# Reshaping a minibinder's interface with a diguanylate cyclase

The target is a diguanylate cyclase from Gammaproteobacteria, or possibly one domain of it. Enzymes of this family make the bacterial messenger cyclic di-GMP.

Target sequence: MVKKAKAAGEPLSVIALDIDHFKAVNDKHGHHVGDSVLVDTAVIFQQYSQDGDLVAQFGGEEFVTLLLCADHAEARSCAERIREGVDAGNGLDVRITVSIGVAEVNTAMESVENAFSRADKALYQAKALGRNHVCCSEAVAGGVSFT

Starting minibinder, 74 residues: MSERERQFRVLAGSLKNPRSIELLKELAAAVVRMGAELYLWDPRRGSRPVRVDAEEIASAPSPAEVRRIIREAQ

Predicted complex (target, then binder):
Amino acid sequence: MVKKAKAAGEPLSVIALDIDHFKAVNDKHGHHVGDSVLVDTAVIFQQYSQDGDLVAQFGGEEFVTLLLCADHAEARSCAERIREGVDAGNGLDVRITVSIGVAEVNTAMESVENAFSRADKALYQAKALGRNHVCCSEAVAGGVSFT
Amino acid sequence: MSERERQFRVLAGSLKNPRSIELLKELAAAVVRMGAELYLWDPRRGSRPVRVDAEEIASAPSPAEVRRIIREAQ
């Protein structure tokens, strides 16, 4: 796994994303509306992704994880554009926001799975800061990343 | 804990480029290690997610083989 990313010589980043207060959306509008919000949000995420990026929904709890072929700065910029686009309400019938955690994969030193964990921790920080926020993680072993 | 918390639903529209196929192999390997399930999903068509074999994708020797696995799952 690490070998393939290393051989490609391309930066890789992980974006973890959660729809803020999604339980409240379901509670207020019903699960059919909540499902529509998930679909519309997924469409928005794909619109902001580039060719070569991988976009996925994680779990049944409305977490969406994006895999970007991007360095830290590019991934942070992409995450901020997604956050802004959702906040602006384009393509959405219900007003929502998203919180986002970003981690650049250290392909020499870690698996994508470990980078998911770091992005998830950054996502937690974004929620703790008041939601509707992008937070970035630090690199693992072999270096210190600047946030 | 719900079975849905262990599912990855990859947006099918993101699988057009060989680089995204390589990322899919990376995700599939992580899915296997996590004991989760992998699905393809096209939200624009309203189609139901289709389960794919994450272990087979992770171990595929080439992008062409990954595409074959995806095609046969549908």
């Amino acid at each position: 796994m690490v070998k393939k990313a290393k051989a490609a010589g391309e930066p890789l980043s992980v974006i973890a994303l959660d729809i803020d207060h999604f339980k409240a959306v379901n509670d207020k509008h019903g699960h059919h509306v909540g499902d529509s919000v998930l679909v519309d949000t997924a469409v928005i995420f794909q619109q902001y992704s580039q060719d070569g990026d991988l976009v996925a929904q994680f779990g049944g709890e409305e977490f969406v994880t994006l895999l970007l072929c991007a360095d830290h700065a590019e991934a942070r910029s992409c995450a901020e554009r997604i956050r802004e686009g959702v906040d602006a309400g384009n393509g959405l019938d219900v007003r929502i926001t998203v919180s986002i955690g970003v981690a650049e994969v250290n392909t020499a030193m870690e698996s994508v799975e470990n980078a998911f964990s770091r992005a998830d921790k950054a996502l937690y920080q974004a929620k703790a800061l008041g939601r509707n926020h992008v937070c970035c993680s630090e690199a693992v072993a072999g270096g210190v990343s600047f946030t | 804990m719900s079975e849905r918390e262990r599912q990855f639903r990859v947006l099918a529209g993101s699988l057009k480029n060989p680089r995204s196929i390589e990322l899919l192999k990376e995700l599939a390997a992580a899915v296997v290690r996590m004991g989760a399930e992998l699905y393809l999903w096209d939200p624009r068509r309203g189609s139901r997610p289709v389960r794919v074999d994450a272990e087979e994708i992770a171990s595929a020797p080439s992008p062409a083989e990954v595409r074959r696995i995806i095609r046969e799952a549908q």

The site centers on a target strand running from L54 to F58. A helix bearing V39, A42, V43 and Q46 flanks it, as does another bearing V112, E113 and F116, and the loop from Q50 to D53 leads into it. The binder pairs its first strand with the target strand, sets its first helix against target L54, and reaches target A42 from its second strand.

All structures here are computed, so read every effect on binding as a prediction rather than a measurement. Each variant is made from, and compared with, the best design so far, called the parent.

## The paired strands and the helix beside them

R9Q/L23H is predicted to destabilize the complex. In the parent, binder R9 lies against target Q57 and shares a backbone hydrogen bond with it, while binder L23 rests on target L12, D53 and L54. The variant cannot be placed reliably, so its contacts are unknown. A polar histidine may be a poor partner for the target's leucines, but either replacement could be responsible.

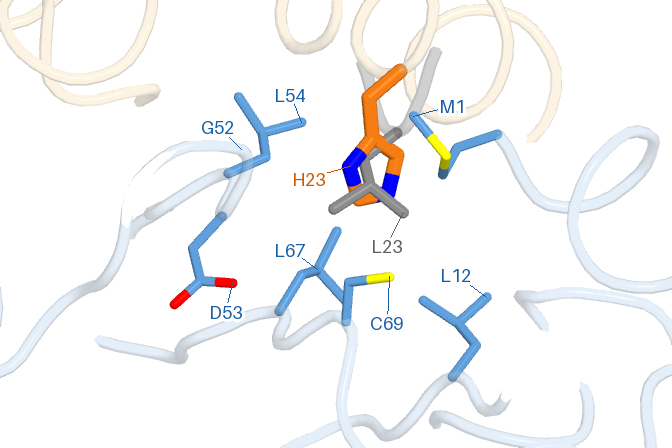
Binder L23H near target L12, D53 and L54, with the old side chain in gray, the new one in orange and target residues in blue. In every panel, a dashed line is a polar contact in that particular model; the text follows the consensus of the predictions, so the two can differ.

K16L/R33E leaves predicted stability about the same, and the parent is kept. Binder position 16 has no lasting contact with either side chain. At binder position 33, a salt bridge to target E113 gives way to neighboring negative charges, which would normally be unfavorable. Binder R19 and L23 also change partners, both gaining target L68. The salt bridge may be worth little, or the other changes may offset its loss.

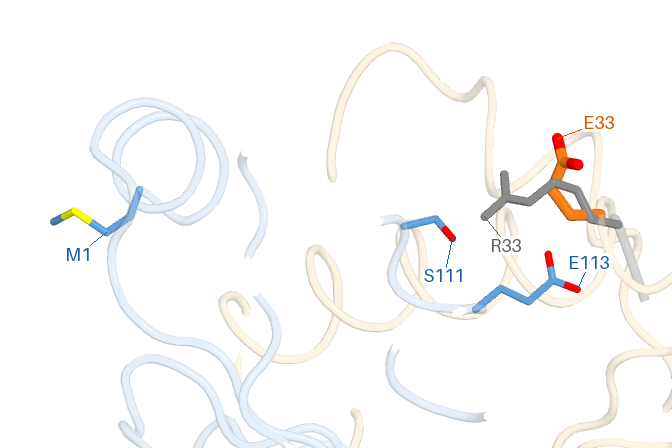
Binder R33E beside target S111 and E113.

L11A/W41F is expected to hurt badly. In the parent, binder L11 fits among target A42, Q46, V55 and A56, and binder W41 covers target A42 and Q57. Both replacements remove bulk where the target's helix meets its strand. No dependable arrangement emerges for the variant, but an underfilled surface is a plausible cause.

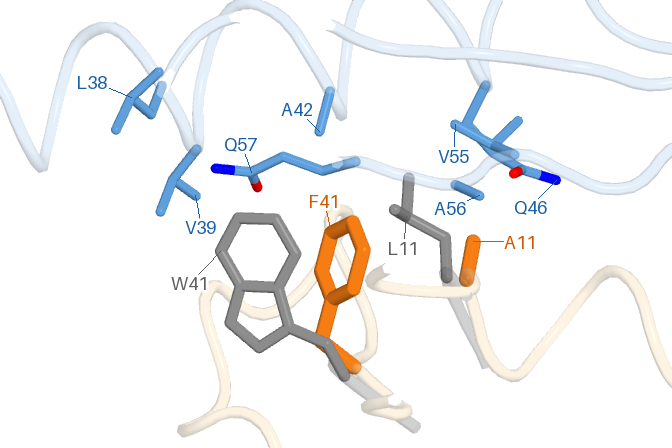
Binder L11A/W41F with target A42, Q46, V55 and Q57.

With L23I/L24A, the prediction is a strongly destabilized complex. The parent's L23 sits on the patch around target L54, which its L24 only grazes. Isoleucine branches closer to the backbone than leucine and may fit differently, while alanine could weaken the binder's own packing. These remain guesses, since the variant's placement is uncertain.

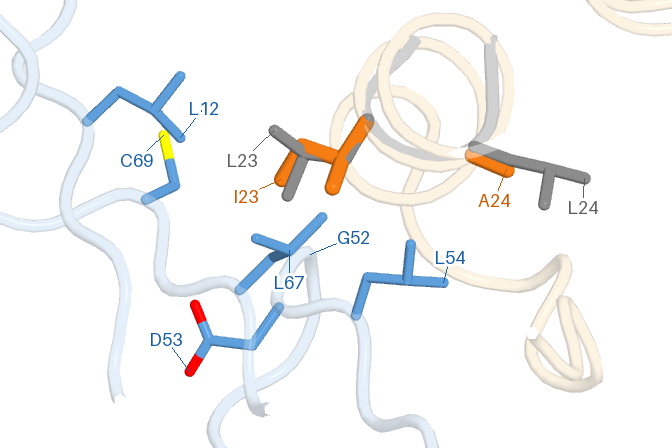
Binder L23I/L24A, laid onto the parent's pose, near target L12, D53 and L54.

L11F/L27M is predicted to destabilize the complex severely. It puts an aromatic ring at binder position 11 and a more flexible chain at 27, where leucine meets target L54 and F116. The modeling yields no trustworthy bound structure. Both replacements are hydrophobic, which suggests that shape also matters at one or both positions.

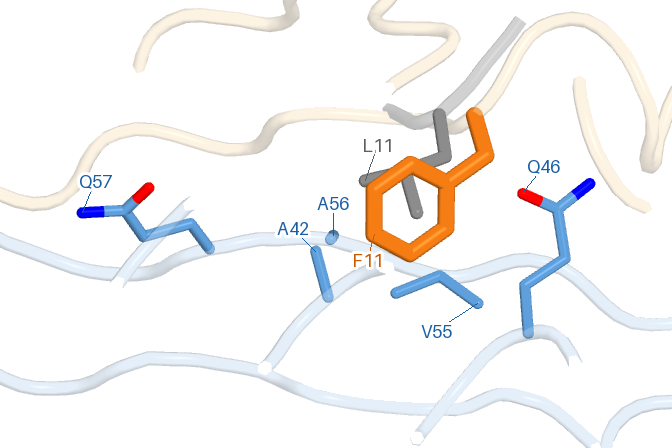
Binder L11F among target A42, Q46, V55 and A56.

R4H/R9L is expected to hurt. Binder position 4 loses its contact with target G60. Binder L9 keeps the backbone hydrogen bond to target Q57 but no longer lies against that residue as arginine does. Strand pairing can thus survive while the surrounding packing is lost, and either loss could explain the decline.

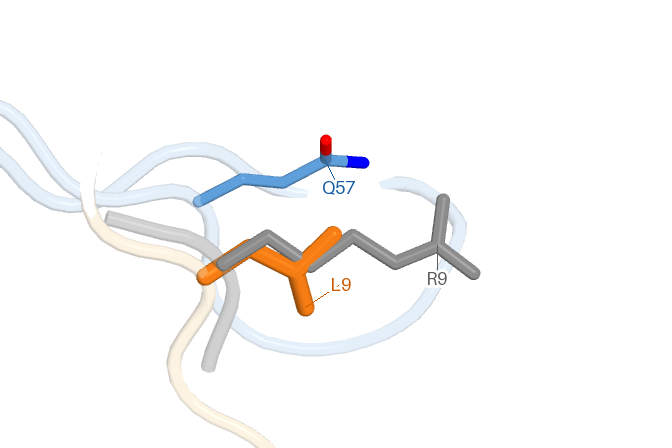
Binder R9L opposite target Q57.

For L11H/R19Y/R44K, the predicted effect is destabilizing. Binder H11 retains target A42 and V55, including the backbone bond to V55, but loses Q46 and A56. Binder Y19 gives up arginine's salt bridge to target E10 and its contact with C69, and binder K44 only brushes target V43, on which arginine rests. Gains elsewhere, including a hydrogen bond from binder S20 to the backbone of target D53, apparently fail to compensate.

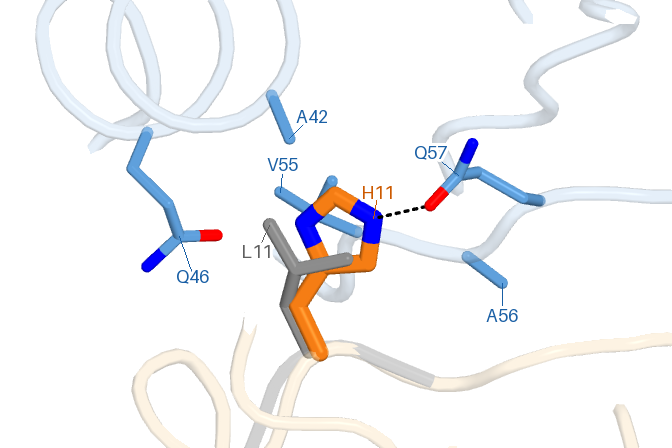
Binder L11H with target A42, Q46, V55 and A56.

F8Y/L23K is predicted to destabilize the complex. Binder Y8 keeps target F58 and adds F116. Binder K23 still reaches target L12 and L54, but brings a positive charge close to target K6. Repulsion and the cost of holding a charge against leucines could outweigh any benefit from the tyrosine.

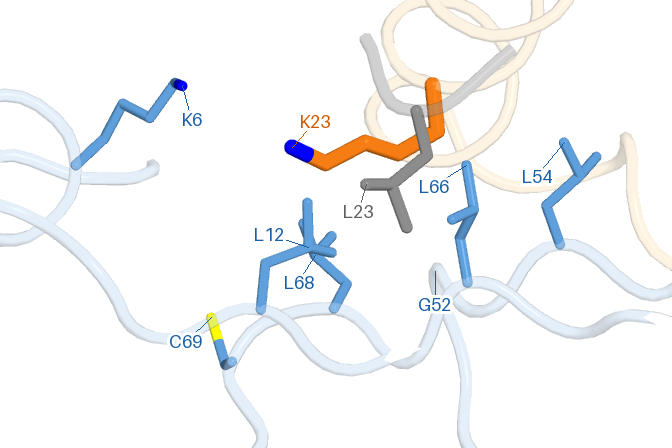
Binder L23K near target K6, L12 and L54.

R9M/L11N is expected to hurt as well. Both binder positions keep their backbone bonds, and binder N11 gains a hydrogen bond to target Q46. However, the packing made by the original leucine disappears, as does the arginine's packing against target Q57. A new polar bond must compete with water, so it may be poor payment for lost nonpolar contact.

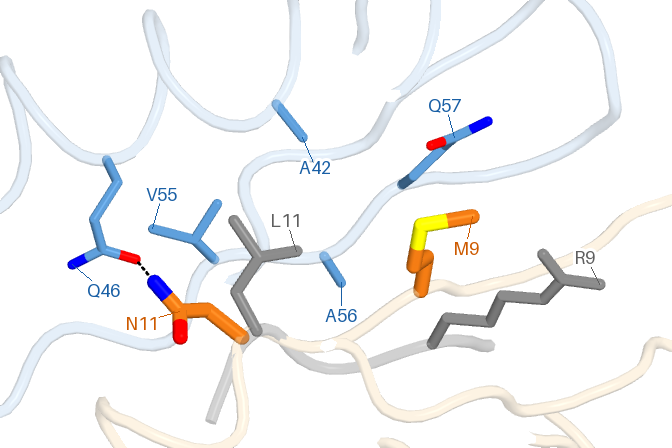
Binder R9M/L11N facing target Q46, V55 and Q57.

V10M/N17Y/W41Q is predicted to destabilize the complex greatly. In the parent, binder V10 contacts target L54, binder N17 lies against target D51 and G52, and binder W41 supplies a broad ring beside target A42. The variant has no well-defined position on the target, so crowding at 10 or 17 cannot be distinguished from loss of the ring at 41.

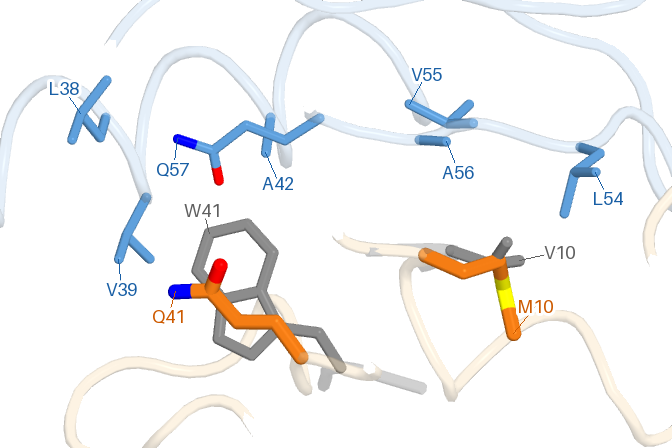
Binder V10M/W41Q with target A42, L54 and Q57.

## Along the binder's first helix

A12R/E26L/R33E is predicted to stabilize the complex and becomes the parent. Binder R12, like the alanine before it, has no persistent contact. Binder L26 lightly touches target L12 and V112, whereas glutamate skims A5 and V112, and binder E33 again sits near the like charge of target E113. Binder R19 trades target C69 for L68, binder L23 trades target L12 for L66 and L68, and binder Q7 loses its backbone bond to target G59.

Leucine plausibly suits the nonpolar surroundings of position 26 better than glutamate. Still, similar repacking accompanies K16L/R33E without benefit, and the contacts do not establish which replacement helps.

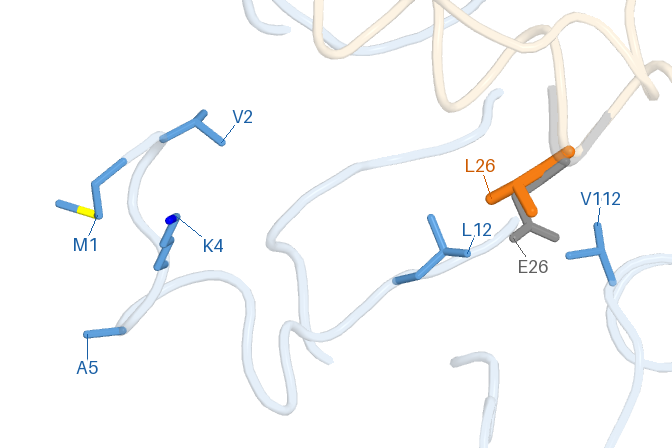
Binder E26L near target A5, L12 and V112.

R19F/L23F/W41T is expected to hurt considerably. In the new parent, binder R19 meets target L68, and binder L23 nestles among target D53, L54, L66 and L68. Rigid rings might crowd this patch, while threonine offers far less surface than binder W41. Without a reliable model of the variant complex, neither idea can be checked.

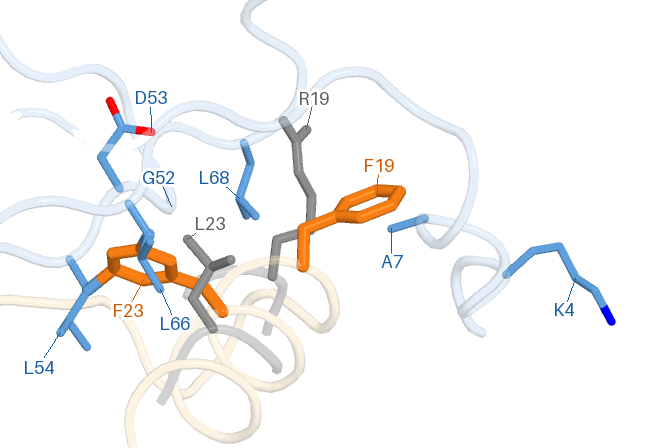
Binder R19F/L23F beside target D53, L54, L66 and L68.

Q7M/L11V/L23M is predicted to make the complex less stable. Binder M7 restores the backbone bond to target G59, but the shorter binder V11 loses target A42 while keeping V55. Binder M23 holds on to target L54 and exchanges D53, L66 and L68 for L12, L67 and C69. Binder N17 also loses a hydrogen bond to target D51. Reduced reach at 11 and altered helix packing are both possible causes.

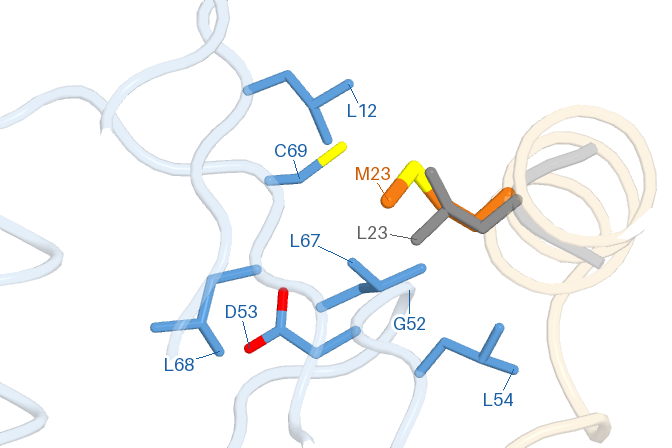
Binder L23M among target L12, L54, L67 and C69.

## Around the target's D51 loop

S20Y/V52L is expected to help, and both replacements are carried forward. Binder S20 simply rests against target G52, whereas Y20 also forms a backbone hydrogen bond with it and extends to target L54. The backbone of binder R12 gains a bond to target Q46, although binder S14 loses its contacts with target L54 and V55. Binder position 52 makes no consistent contact before or after. The tyrosine's broader coverage is therefore the likelier explanation, though it is not tested alone.

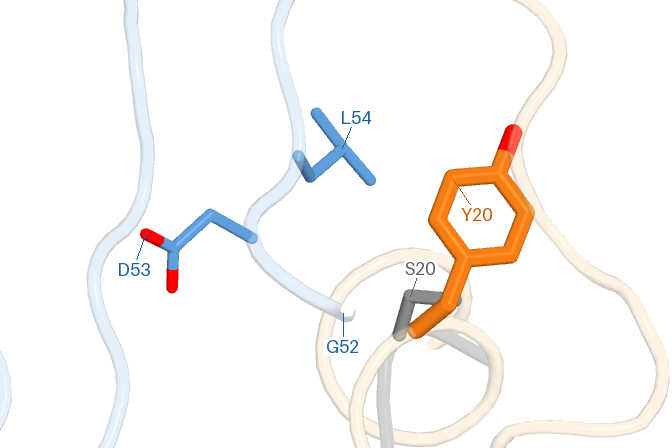
Binder S20Y alongside target G52, D53 and L54.

R19F/W41I is predicted to destabilize the complex sharply. The parent's R19 lies on target L68, and its W41 spans target V39, A42 and Q57. The variant's contacts cannot be assigned with confidence. Isoleucine may be unable to match tryptophan's broad face, and phenylalanine may fit poorly where a flexible arginine lies.

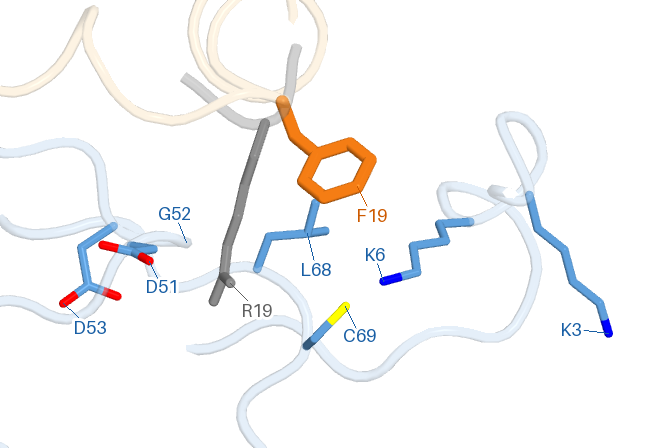
Binder R19F near target D51, G52 and L68.

Q7S/S14N is predicted to stabilize the complex, making it the next parent. Binder position 7 stays in only glancing contact with target Q57, F58 and G59. At binder position 14, serine scarcely reaches target D51, while asparagine lies against it and forms a hydrogen bond. A longer side chain with an amide donor suits an aspartate, which may explain the gain even though binder L27 loses target L54. A contribution from Q7S cannot be excluded.

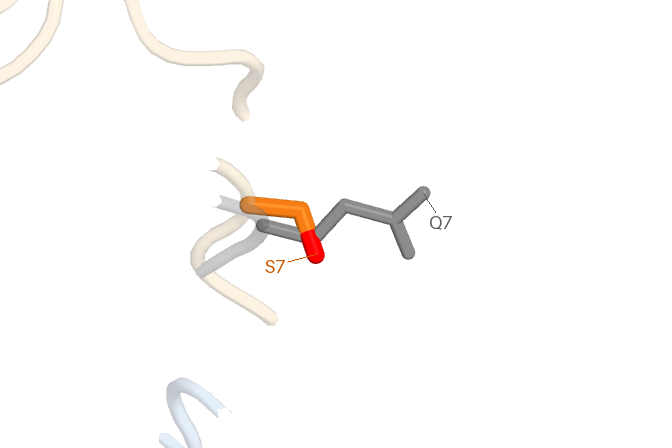
Binder Q7S, with no target residue close enough to be drawn.

R19S/R44N is expected to make little difference, so the parent stays. Binder S19 keeps target G52 but loses L68, and binder N44 has only a faint contact with target V43. The packing supplied by these arginines appears dispensable in this parent.

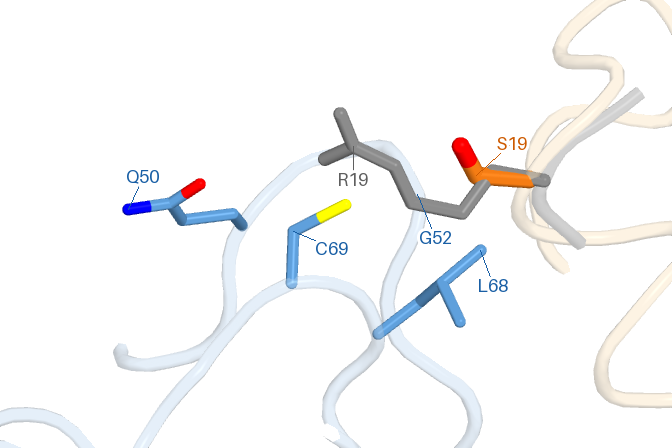
Binder R19S beside target G52, L68 and C69.

N14R/R19S is expected to hurt severely. Binder R14 leaves target D51 for a salt bridge with D53, a hydrogen bond to the G52 backbone and contact with C69. The binder shifts: its S19 lacks arginine's packing on target G52 and L68, its N17 loses the bond to target D51, and its R44 leaves target V43. Since R19S is tolerated alongside R44N, suspicion falls on N14R or on the combination. Attractive local contacts can evidently accompany a poorer overall fit.

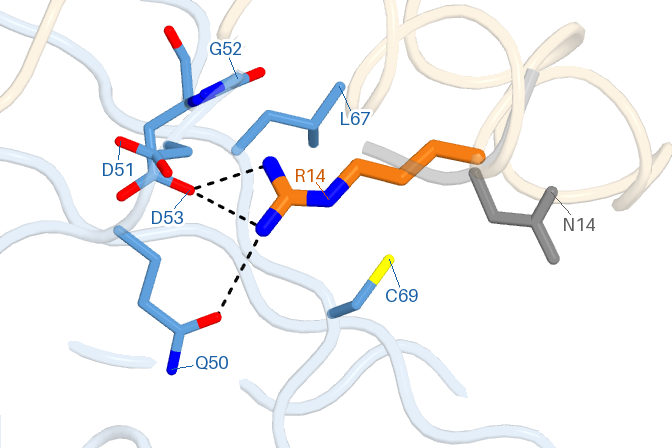
Binder N14R near target D51, G52, D53 and C69, with the parent binder laid onto the new pose.

## The whole interface

The best design carries Q7S/A12R/S14N/S20Y/E26L/R33E/V52L. It is predicted to form a far more stable complex than the starting design, and its interface is modeled with confidence.

Final sequence: MSERERSFRVLRGNLKNPRYIELLKLLAAAVVEMGAELYLWDPRRGSRPVRLDAEEIASAPSPAEVRRIIREAQ

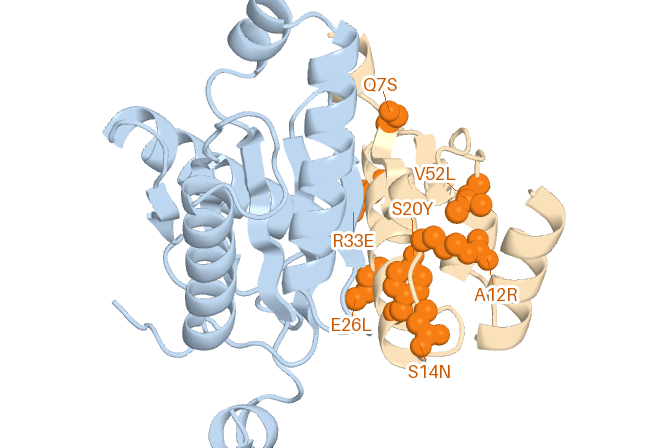
The final complex, with the target in pale blue, the binder in pale orange and side chains that differ from the start as orange spheres.

The predictions favor a binder whose R9 and L11 pair through their backbones with target Q57 and V55, with close packing around that pairing. They favor leucine at binder position 11, facing target A42, Q46 and V55; leucine at 23, facing target L54, L66 and L68; and tryptophan at 41, across target V39, A42 and Q57. Every variant that alters binder position 9, 11, 23 or 41 fares worse, although always with other replacements present.

Around this core, the favored binder has an amide at 14 to join its N17 in bonding to target D51, an aromatic ring at 20 over target G52 and L54, and a nonpolar side chain at 26 near target V112. Arginine seems optional at binder positions 19, 33 and 44, though variants with an aromatic residue at 19 do poorly. The predictions argue against resizing the core leucines, making them polar or branched at the beta carbon, shrinking the tryptophan, and gaining a salt bridge at the price of shifting the binder.